The target is a cyclophilin TM1367-like domain-containing protein from Pseudomonadota.

Target sequence: MRKLKISVGKVHLEVELLDTPTADAIYAAAPFESRAATWDGEVYFTIPVKAEREADARAVVELGELAYRVEGEAVVIAFAPTPASVGDEIRLAAPENIWAKGPVEPHAMLKIEPGELVKVEPVSA

Starting binder sequence: QSRKEIVEEIYEAAKKYAEEKAKETGDYAKAEKVIKNMENLRKQAIQGIGFKPFPFLIERLAPLLN

Computed backbone of the complex, before any changes:
């Protein structure tokens, strides 16, 4: 079971990778750094990975699922309703590749400021 | 064309669209929310934060006004 540690400023998250082409590419690229961006209900950051949209990409996600936004080559951590959401669903701007799951805590995510340093690192088995 | 010029051009076009849609529908509160979200994205993208997905995200916000 492959794991990555994602740090965004003071927030640390250990995620378990799914068995997908996007997950494979992100794991192979780690370690890398980025800078956090935000909008309502999302923290996202560009990564050095190009991946194609997968057939099972989803727009509505569960809390704790991590996405890869094909349009902008970014990891997306959606943790609350976004501008695209209907009701209390967590909805991405478009269907995107789900590649990992982790213990995303909304209160911690809300505290992340734009520009905070992101580190993505392998976790030894 | 610089990153800042690209960001401003996209933002201004989208803001204009949102303001025109508000006039057509009468829903100024909805347009204000969308413009506020676009402004936050603009501020980040001008600094190079979230620049790659910025055009896409702006493009997706505009249809929410319909």
């Amino acid at each position: 079971m492959r794991k990555l540690k994602i740090s965004v400023g003071k927030v640390h998250l250990e995620v378990e990778l799914l068995d997908t082409p996007t997950a494979d590419a992100i794991y192979a690229a780690a370690p890398f750094e980025s800078r956090a961006a935000t909008w309502d209900g999302e923290v996202y950051f560009t990564i050095p990975v190009k991946a194609e949209r997968e057939a099972d990409a989803r727009a509505v996600v569960e809390l704790g699922e991590l996405a890869y936004r094909v349009e902008g080559e970014a990891v997306v951590i959606a943790f609350a309703p976004t501008p695209a959401s209907v009701g209390d669903e967590i909805r991405l701007a478009a269907p995107e590749n789900i590649w990992a799951k982790g213990p995303v805590e909304p209160h911690a995510m809300l505290k992340i400021e734009p520009g905070e340093l992101v580190k993505v690192e392998p976790v030894s088995a | 064309q610089s990153r800042k010029e690209i960001v401003e051009e996209i933002y201004e076009a989208a803001k204009k669209y949102a303001e025109e849609k508000a006039k057509e529908t009468g829903d100024y509160a909805k347009a204000e929310k969308v413009i506020k979200n676009m402004e936050n994205l603009r501020k980040q993208a001008i600094q190079g934060i979230g620049f790659k997905p910025f055009p896409f995200l702006i493009e997706r916000l505009a249809p929410l006004l319909n």

All structures and outcomes described here are computed predictions of the interface, and none has been tested by experiment.

Leu57Val + Leu64Asp, two edits in the binder's third helix, is predicted to be severely damaging. In the parent sequence, Leu57 lies against target Trp39, Tyr44 and Arg69, and Leu64 touches target Pro83. The mutant cannot be placed on the target with confidence. Valine shortens the reach toward the aromatic rings and aspartate puts a charge beside a nonpolar proline, so either could be responsible. Neither edit is kept.

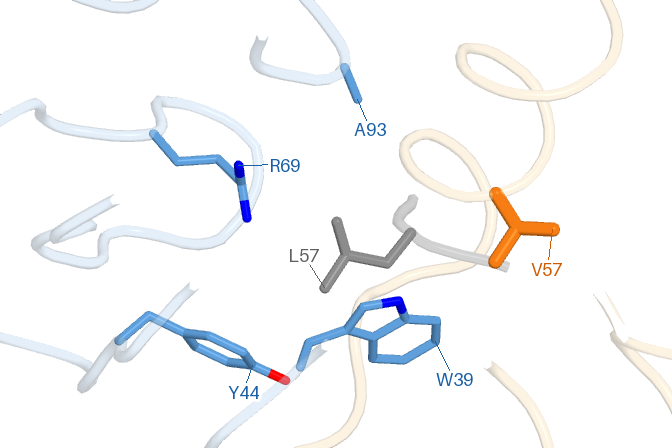
Leu57Val near target Trp39, Tyr44, Arg69 and Ala93, with the old side chain in gray, the new one in orange and target residues in blue. Here and below, any dashes link polar atoms that lie close in one sampled model; the text counts only contacts that most of the models share.

Leu41Met + Phe56Ser ranks far lower than the parent sequence and is discarded. In the binder's second helix, methionine preserves the contact of Leu41 with target Trp39. Phe56, in the third helix, spans target Arg69, Glu71, Ala93 and Ala94, whereas serine reaches only Glu71. Binder Lys52 gains some packing with target Glu73, but the loss of the broad phenyl ring probably outweighs this.

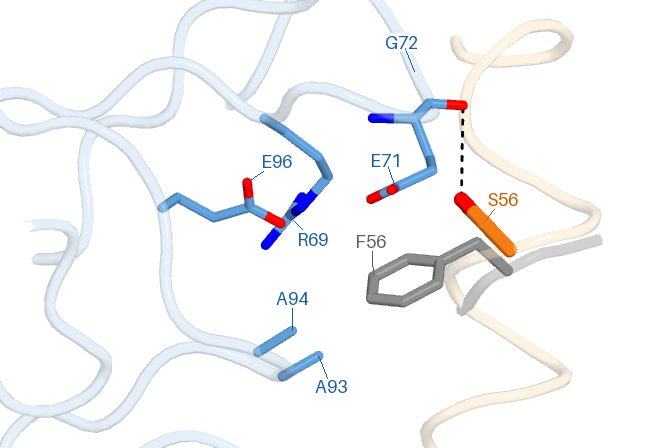
Phe56Ser with target Arg69, Glu71, Ala93 and Ala94.

Phe56Tyr, which adds only a hydroxyl group, is predicted to be highly damaging and is not retained. Tyrosine still meets target Arg69 and Glu71 and forms a hydrogen bond to Glu96, but it leaves Ala93 and Ala94. Binder Gln44 and Leu64 also lose touch with target Ala37 and Pro83, respectively. Accommodating the hydroxyl may shift the binder, trading nonpolar contact for a polar one.

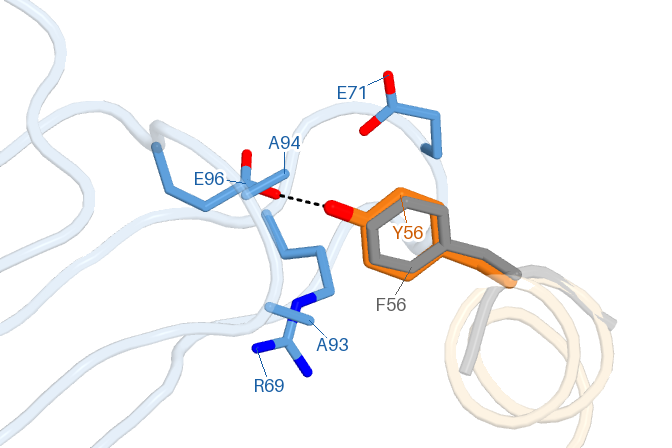
Phe56Tyr with target Arg69, Glu71, Ala93, Ala94 and Glu96.

The mutant Gln44Arg + Ile49Ala ranks much lower, so the parent sequence stands. Binder Gln44, in the second helix, rests against target Ala37 and Pro114 and hydrogen-bonds to the backbone of Thr38. Ile49, in the following loop, covers target Ala37 and Gly115. No reliable complex is obtained for the mutant. Arginine may be too long to reproduce the backbone bond and alanine too small to cover this patch, although the effects cannot be separated.

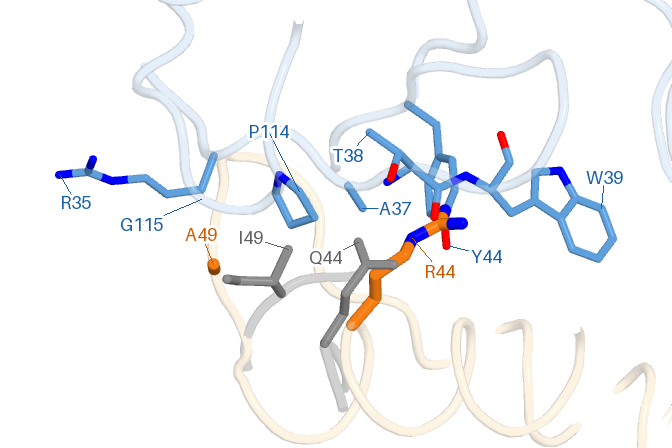
Gln44Arg + Ile49Ala overlaid on the parent's pose, near target Ala37, Thr38, Pro114 and Gly115.

Pro53Glu is predicted to be tolerated, ranking about level with the parent sequence, and is not carried forward. Early in the binder's third helix, glutamate keeps the proline's contacts with target Tyr44 and Gly72 and adds a salt bridge to Arg69. Binder Gln44 also packs more closely with target Thr38. The cost of desolvating the charges, or of losing proline's rigidity, may cancel these gains.

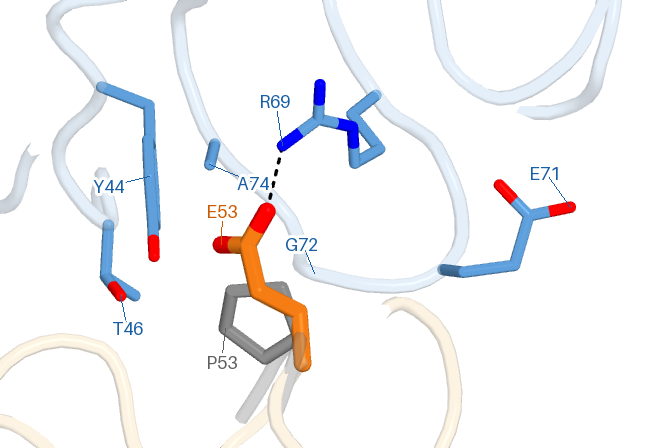
Pro53Glu with target Tyr44, Arg69 and Gly72.

Gln44Tyr + Arg60Leu is predicted to be very damaging and is dropped. It replaces the binder amide that bonds to the target's Thr38 backbone, along with the third-helix arginine that touches target Ala93. The mutant's placement is too uncertain for new contacts to be assigned. A rigid ring would struggle to mimic the glutamine, but the leucine may also contribute.

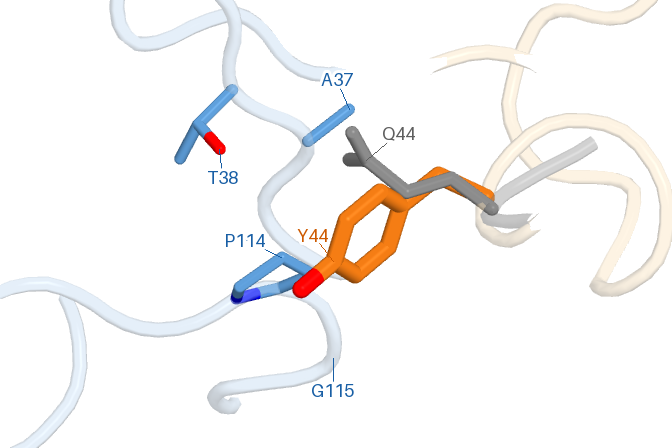
Gln44Tyr overlaid on the parent's pose, near target Ala37, Thr38 and Pro114.

With Pro53Leu + Leu64Phe, the binder ranks far lower, and neither edit is adopted. Leu53 retains target Tyr44 and Gly72 and extends to Arg69 and Ala74, while Phe64 still meets target Pro83. Elsewhere, binder Ile49 gains target Pro114 and binder Gln44 loses Ala37. The larger side chains may disturb how the binder sits, but the contacts do not account for so large a decline.

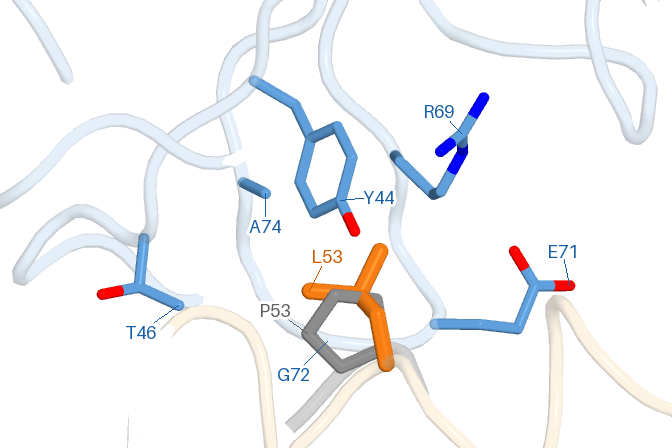
Pro53Leu with target Tyr44, Arg69, Gly72 and Ala74.

Lys4Glu + Arg60Gln is predicted to be advantageous and becomes the parent sequence. Binder position 4, in the first helix, has no persistent contact with the target as either residue, and Gln60 touches target Ala93 just as arginine does. The contacts therefore offer no explanation. Both edits make the binder's net charge more negative, but the gain cannot be assigned to that or to either edit alone.

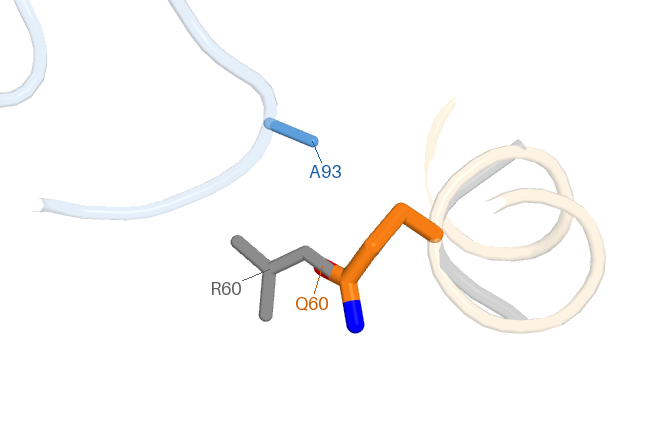
Arg60Gln beside target Ala93.

Leu57Phe + Leu61Tyr ranks well below the new parent sequence, by a large margin, and is set aside. Phe57 keeps the leucine's contacts with target Trp39, Tyr44 and Arg69 and adds Glu42. One turn along the binder's third helix, Tyr61 keeps target Trp39 and Pro83 and adds Ala84 and Ala93. Wider contact does not ensure a better fit, and two rings may crowd a surface that suits the leucines.

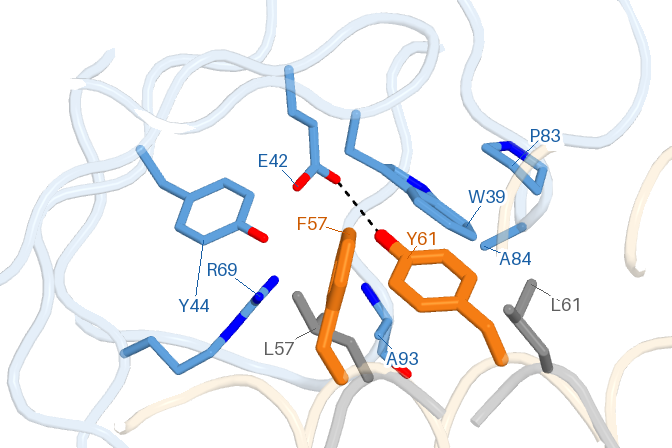
Leu57Phe + Leu61Tyr with target Trp39, Glu42, Tyr44, Arg69, Pro83, Ala84 and Ala93.

For Gly50Pro + Leu57Glu, the predicted effect is severely damaging, and the parent sequence is retained. Binder Gly50, in the loop, only grazes target Ala37 and Tyr44, while Leu57 is central to the nonpolar contact. The mutant has no dependable docking geometry. Proline could distort the loop, and glutamate, despite the nearby target Arg69, would bring a charge against the rings of Trp39 and Tyr44.

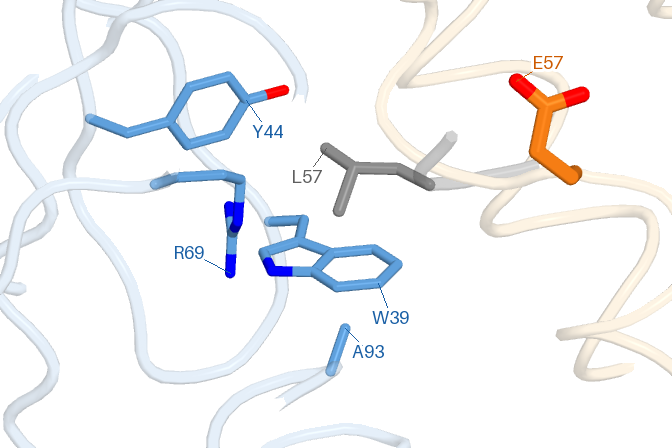
Leu57Glu overlaid on the parent's pose, near target Trp39, Tyr44 and Arg69.

The triple mutant Leu41Arg + Phe56Leu + Leu61Val ranks far lower and is not kept. Binder Leu41 and Leu61 both contact target Trp39, with Leu61 also reaching Pro83, and Phe56 covers the surface from target Arg69 to Ala94 described above. The mutant's position on the target is unresolved. Charging one hydrophobic side chain and shrinking two others plausibly erodes the interface core, though no single edit can be blamed.

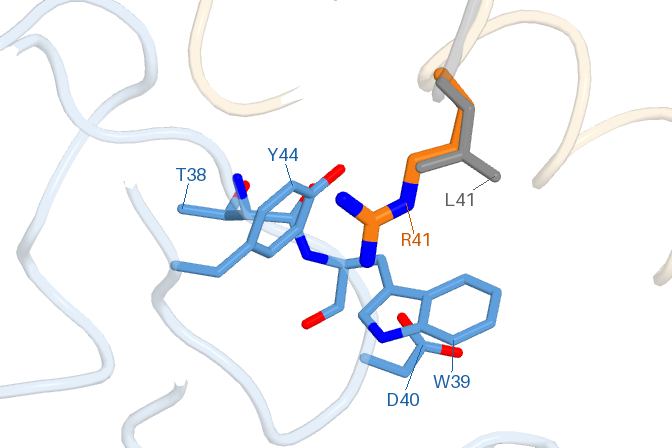
Leu41Arg overlaid on the parent's pose, near target Thr38, Trp39 and Asp40.

Lys52Thr alone is predicted to be strongly damaging, leaving the parent sequence unchanged. At the start of the binder's third helix, Lys52 runs past target Thr46 and Gly72 and forms a salt bridge with Glu73. With threonine, no trustworthy binding mode emerges. This short, neutral side chain cannot supply the ion pair, which suggests that the lysine's charge and reach help anchor the binder.

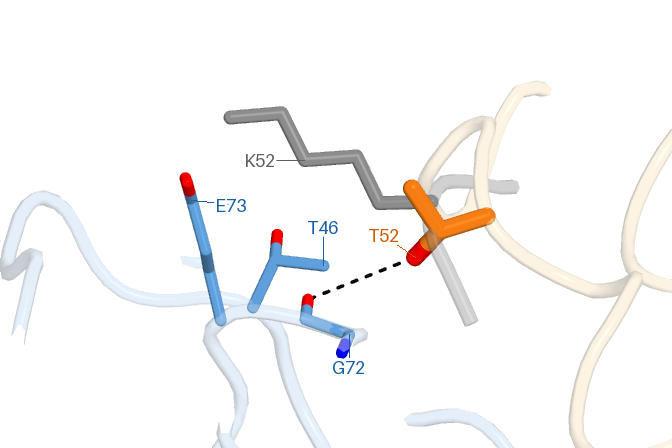
Lys52Thr with target Thr46, Gly72 and Glu73.

Gln44Leu + Phe56Arg + Gln60Val ranks much lower and is likewise discarded. The parent's side chains at these positions contact, respectively, the target's Thr38 backbone, the patch around Arg69 and Ala94, and Ala93. Their replacements cannot be located reliably on the target. Leucine has no side-chain hydrogen-bonding group, arginine could be repelled by target Arg69, and valine is poorly suited to helices, so several causes are possible.

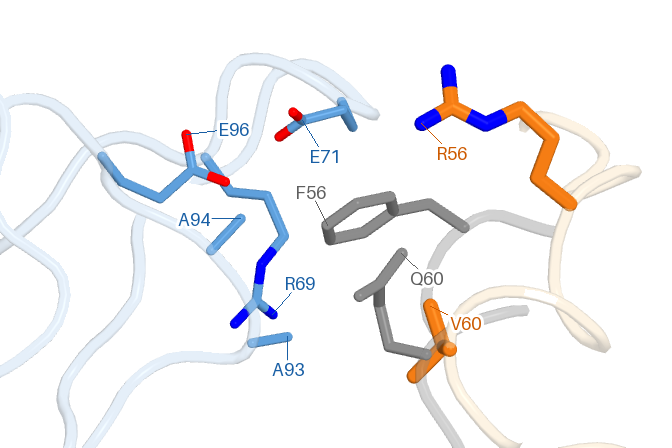
Phe56Arg + Gln60Val overlaid on the parent's pose, near target Arg69, Glu71, Ala93 and Ala94.

Pro53Asn + Leu57His is predicted to be highly damaging and is not adopted. Asn53 stays against target Tyr44 and Gly72 and hydrogen-bonds to Arg69 and the Gly72 backbone. His57 stays against target Trp39 and Tyr44 and hydrogen-bonds to Tyr44 and Arg69. Binder Ile49 and Lys52 gain packing with target Pro114 and Glu73, respectively, while binder Gln44 loses Ala37. The new bonds may not repay the cost of burying polar groups where leucine and proline sit in the parent.

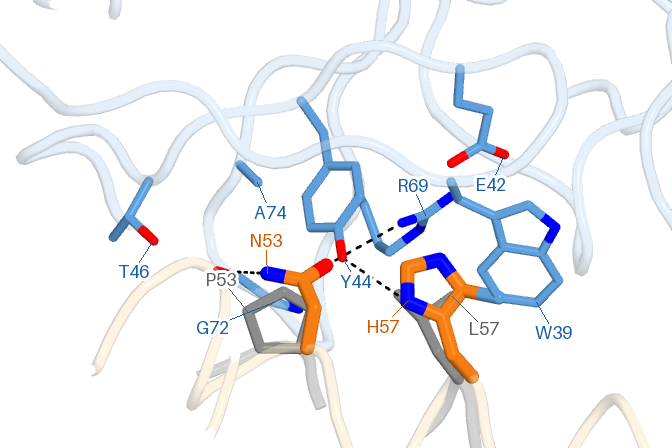
Pro53Asn + Leu57His with target Trp39, Tyr44, Arg69 and Gly72.

Ile6Glu + Glu9Lys + Pro53Glu ranks lower, and the parent sequence remains. Glu53 again forms a salt bridge with target Arg69, and binder Lys52 gains packing with target Glu73. Binder positions 6 and 9, in the first helix, make no lasting target contact before or after editing. Since Pro53Glu alone is tolerated in the starting sequence, suspicion falls on these two edits, perhaps because removing the isoleucine loosens the binder's own fold.

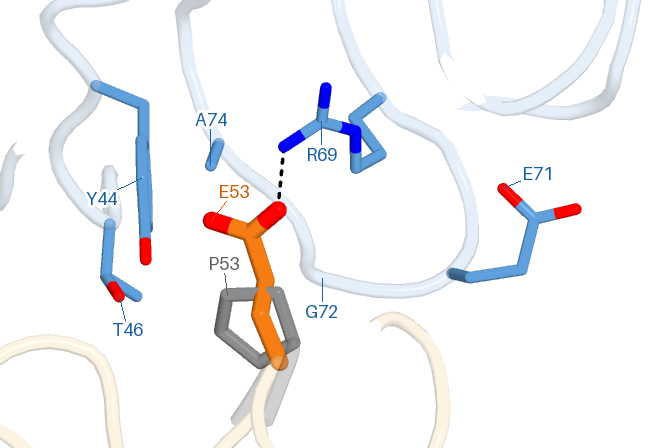
Pro53Glu with target Tyr44, Arg69, Glu71 and Gly72.

Asn37His is predicted to be advantageous, and this mutant becomes the parent sequence. In the binder's second helix, Asn37 only brushes target Asp40 and Pro83, whereas histidine settles against both. The imidazole ring probably fills a gap at the interface edge, offering a flat face to the proline while remaining polar enough to sit beside the aspartate.

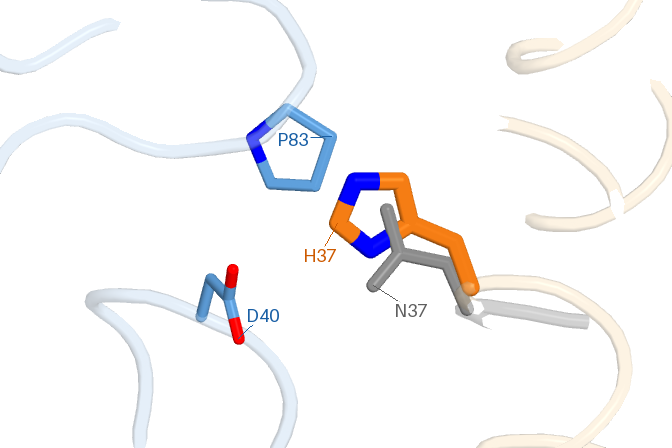
Asn37His with target Asp40 and Pro83.

The mutant Lys52Ile ranks far lower and is not carried forward. It removes the binder lysine's salt bridge to target Glu73 and replaces the side chain lying along Gly72, and the complex can no longer be modelled with confidence. Polar threonine and nonpolar isoleucine thus fare alike here. Both are uncharged and branched near the backbone, consistent with a need for a long, positive side chain.

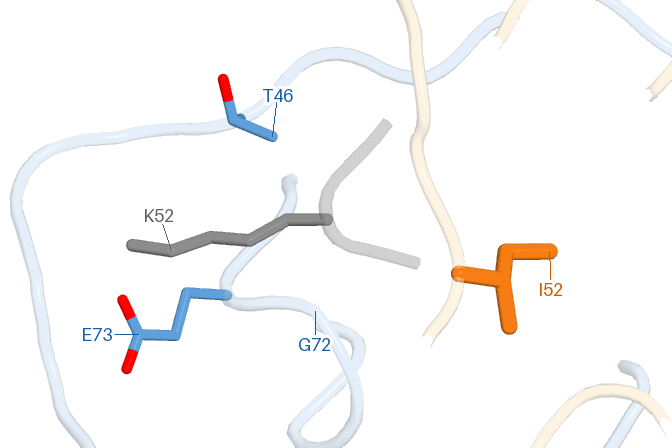
Lys52Ile overlaid on the parent's pose, near target Thr46, Gly72 and Glu73.

Lys36Arg + Gln60Lys + Pro63Leu ranks higher than the parent sequence, and all three edits are kept. Lys60 maintains the contact with target Ala93. Binder positions 36 and 63, in the second and third helices, have no consistent target contact with either residue. The contacts do not explain the gain. Replacing a proline may regularize the third helix, but that edit is not tested alone.

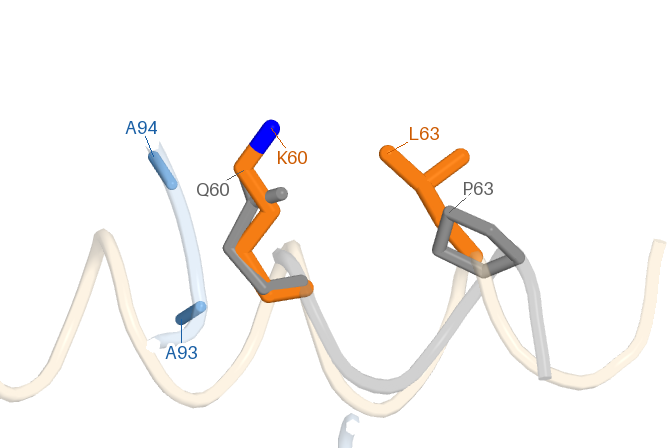
Gln60Lys + Pro63Leu near target Ala93 and Ala94.

This last mutant is the best overall, ranking far higher than the starting binder, with a confidently predicted interface. It differs from the start by Lys4Glu + Lys36Arg + Asn37His + Arg60Lys + Pro63Leu, and its unedited Asn40 also hydrogen-bonds to the target's Thr38 backbone.

Final binder sequence: QSREEIVEEIYEAAKKYAEEKAKETGDYAKAEKVIRHMENLRKQAIQGIGFKPFPFLIEKLALLLN

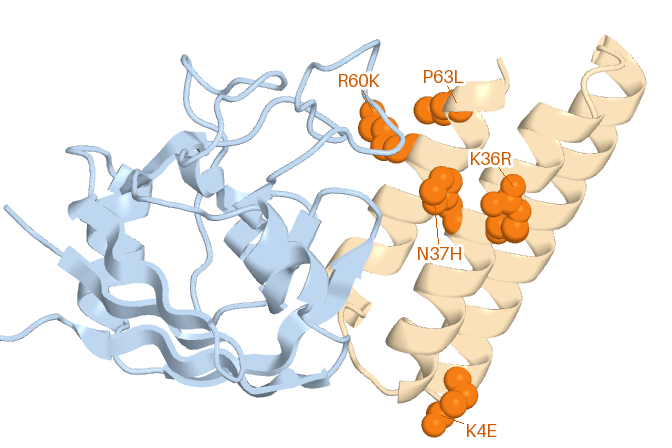
The final complex, with the target in pale blue, the binder in pale orange and side chains that differ from the start as orange spheres.

For this target, the predictions favor a close-fitting nonpolar core. Binder Leu41, Leu57, Leu61 and Leu64 cover target Trp39, Tyr44 and Pro83, and Phe56 reaches target Ala93 and Ala94, where even tyrosine is a poor substitute. At the margins, they favor a long cation at binder position 52 for target Glu73, and a polar ring at position 37 for target Asp40 and Pro83. Binder Gln44, bonded to the target's Thr38 backbone, and Ile49, over target Ala37 and Gly115, are best retained, although like the leucines they are only tested in combination with other edits. There is more latitude at binder position 53, which accepts proline or glutamate, and at position 60, where arginine, glutamine and lysine all reach target Ala93. The predictions disfavor uncharged, branched residues at position 52 and combinations that shrink, enlarge or add polarity to the core, even when these create additional contacts or hydrogen bonds.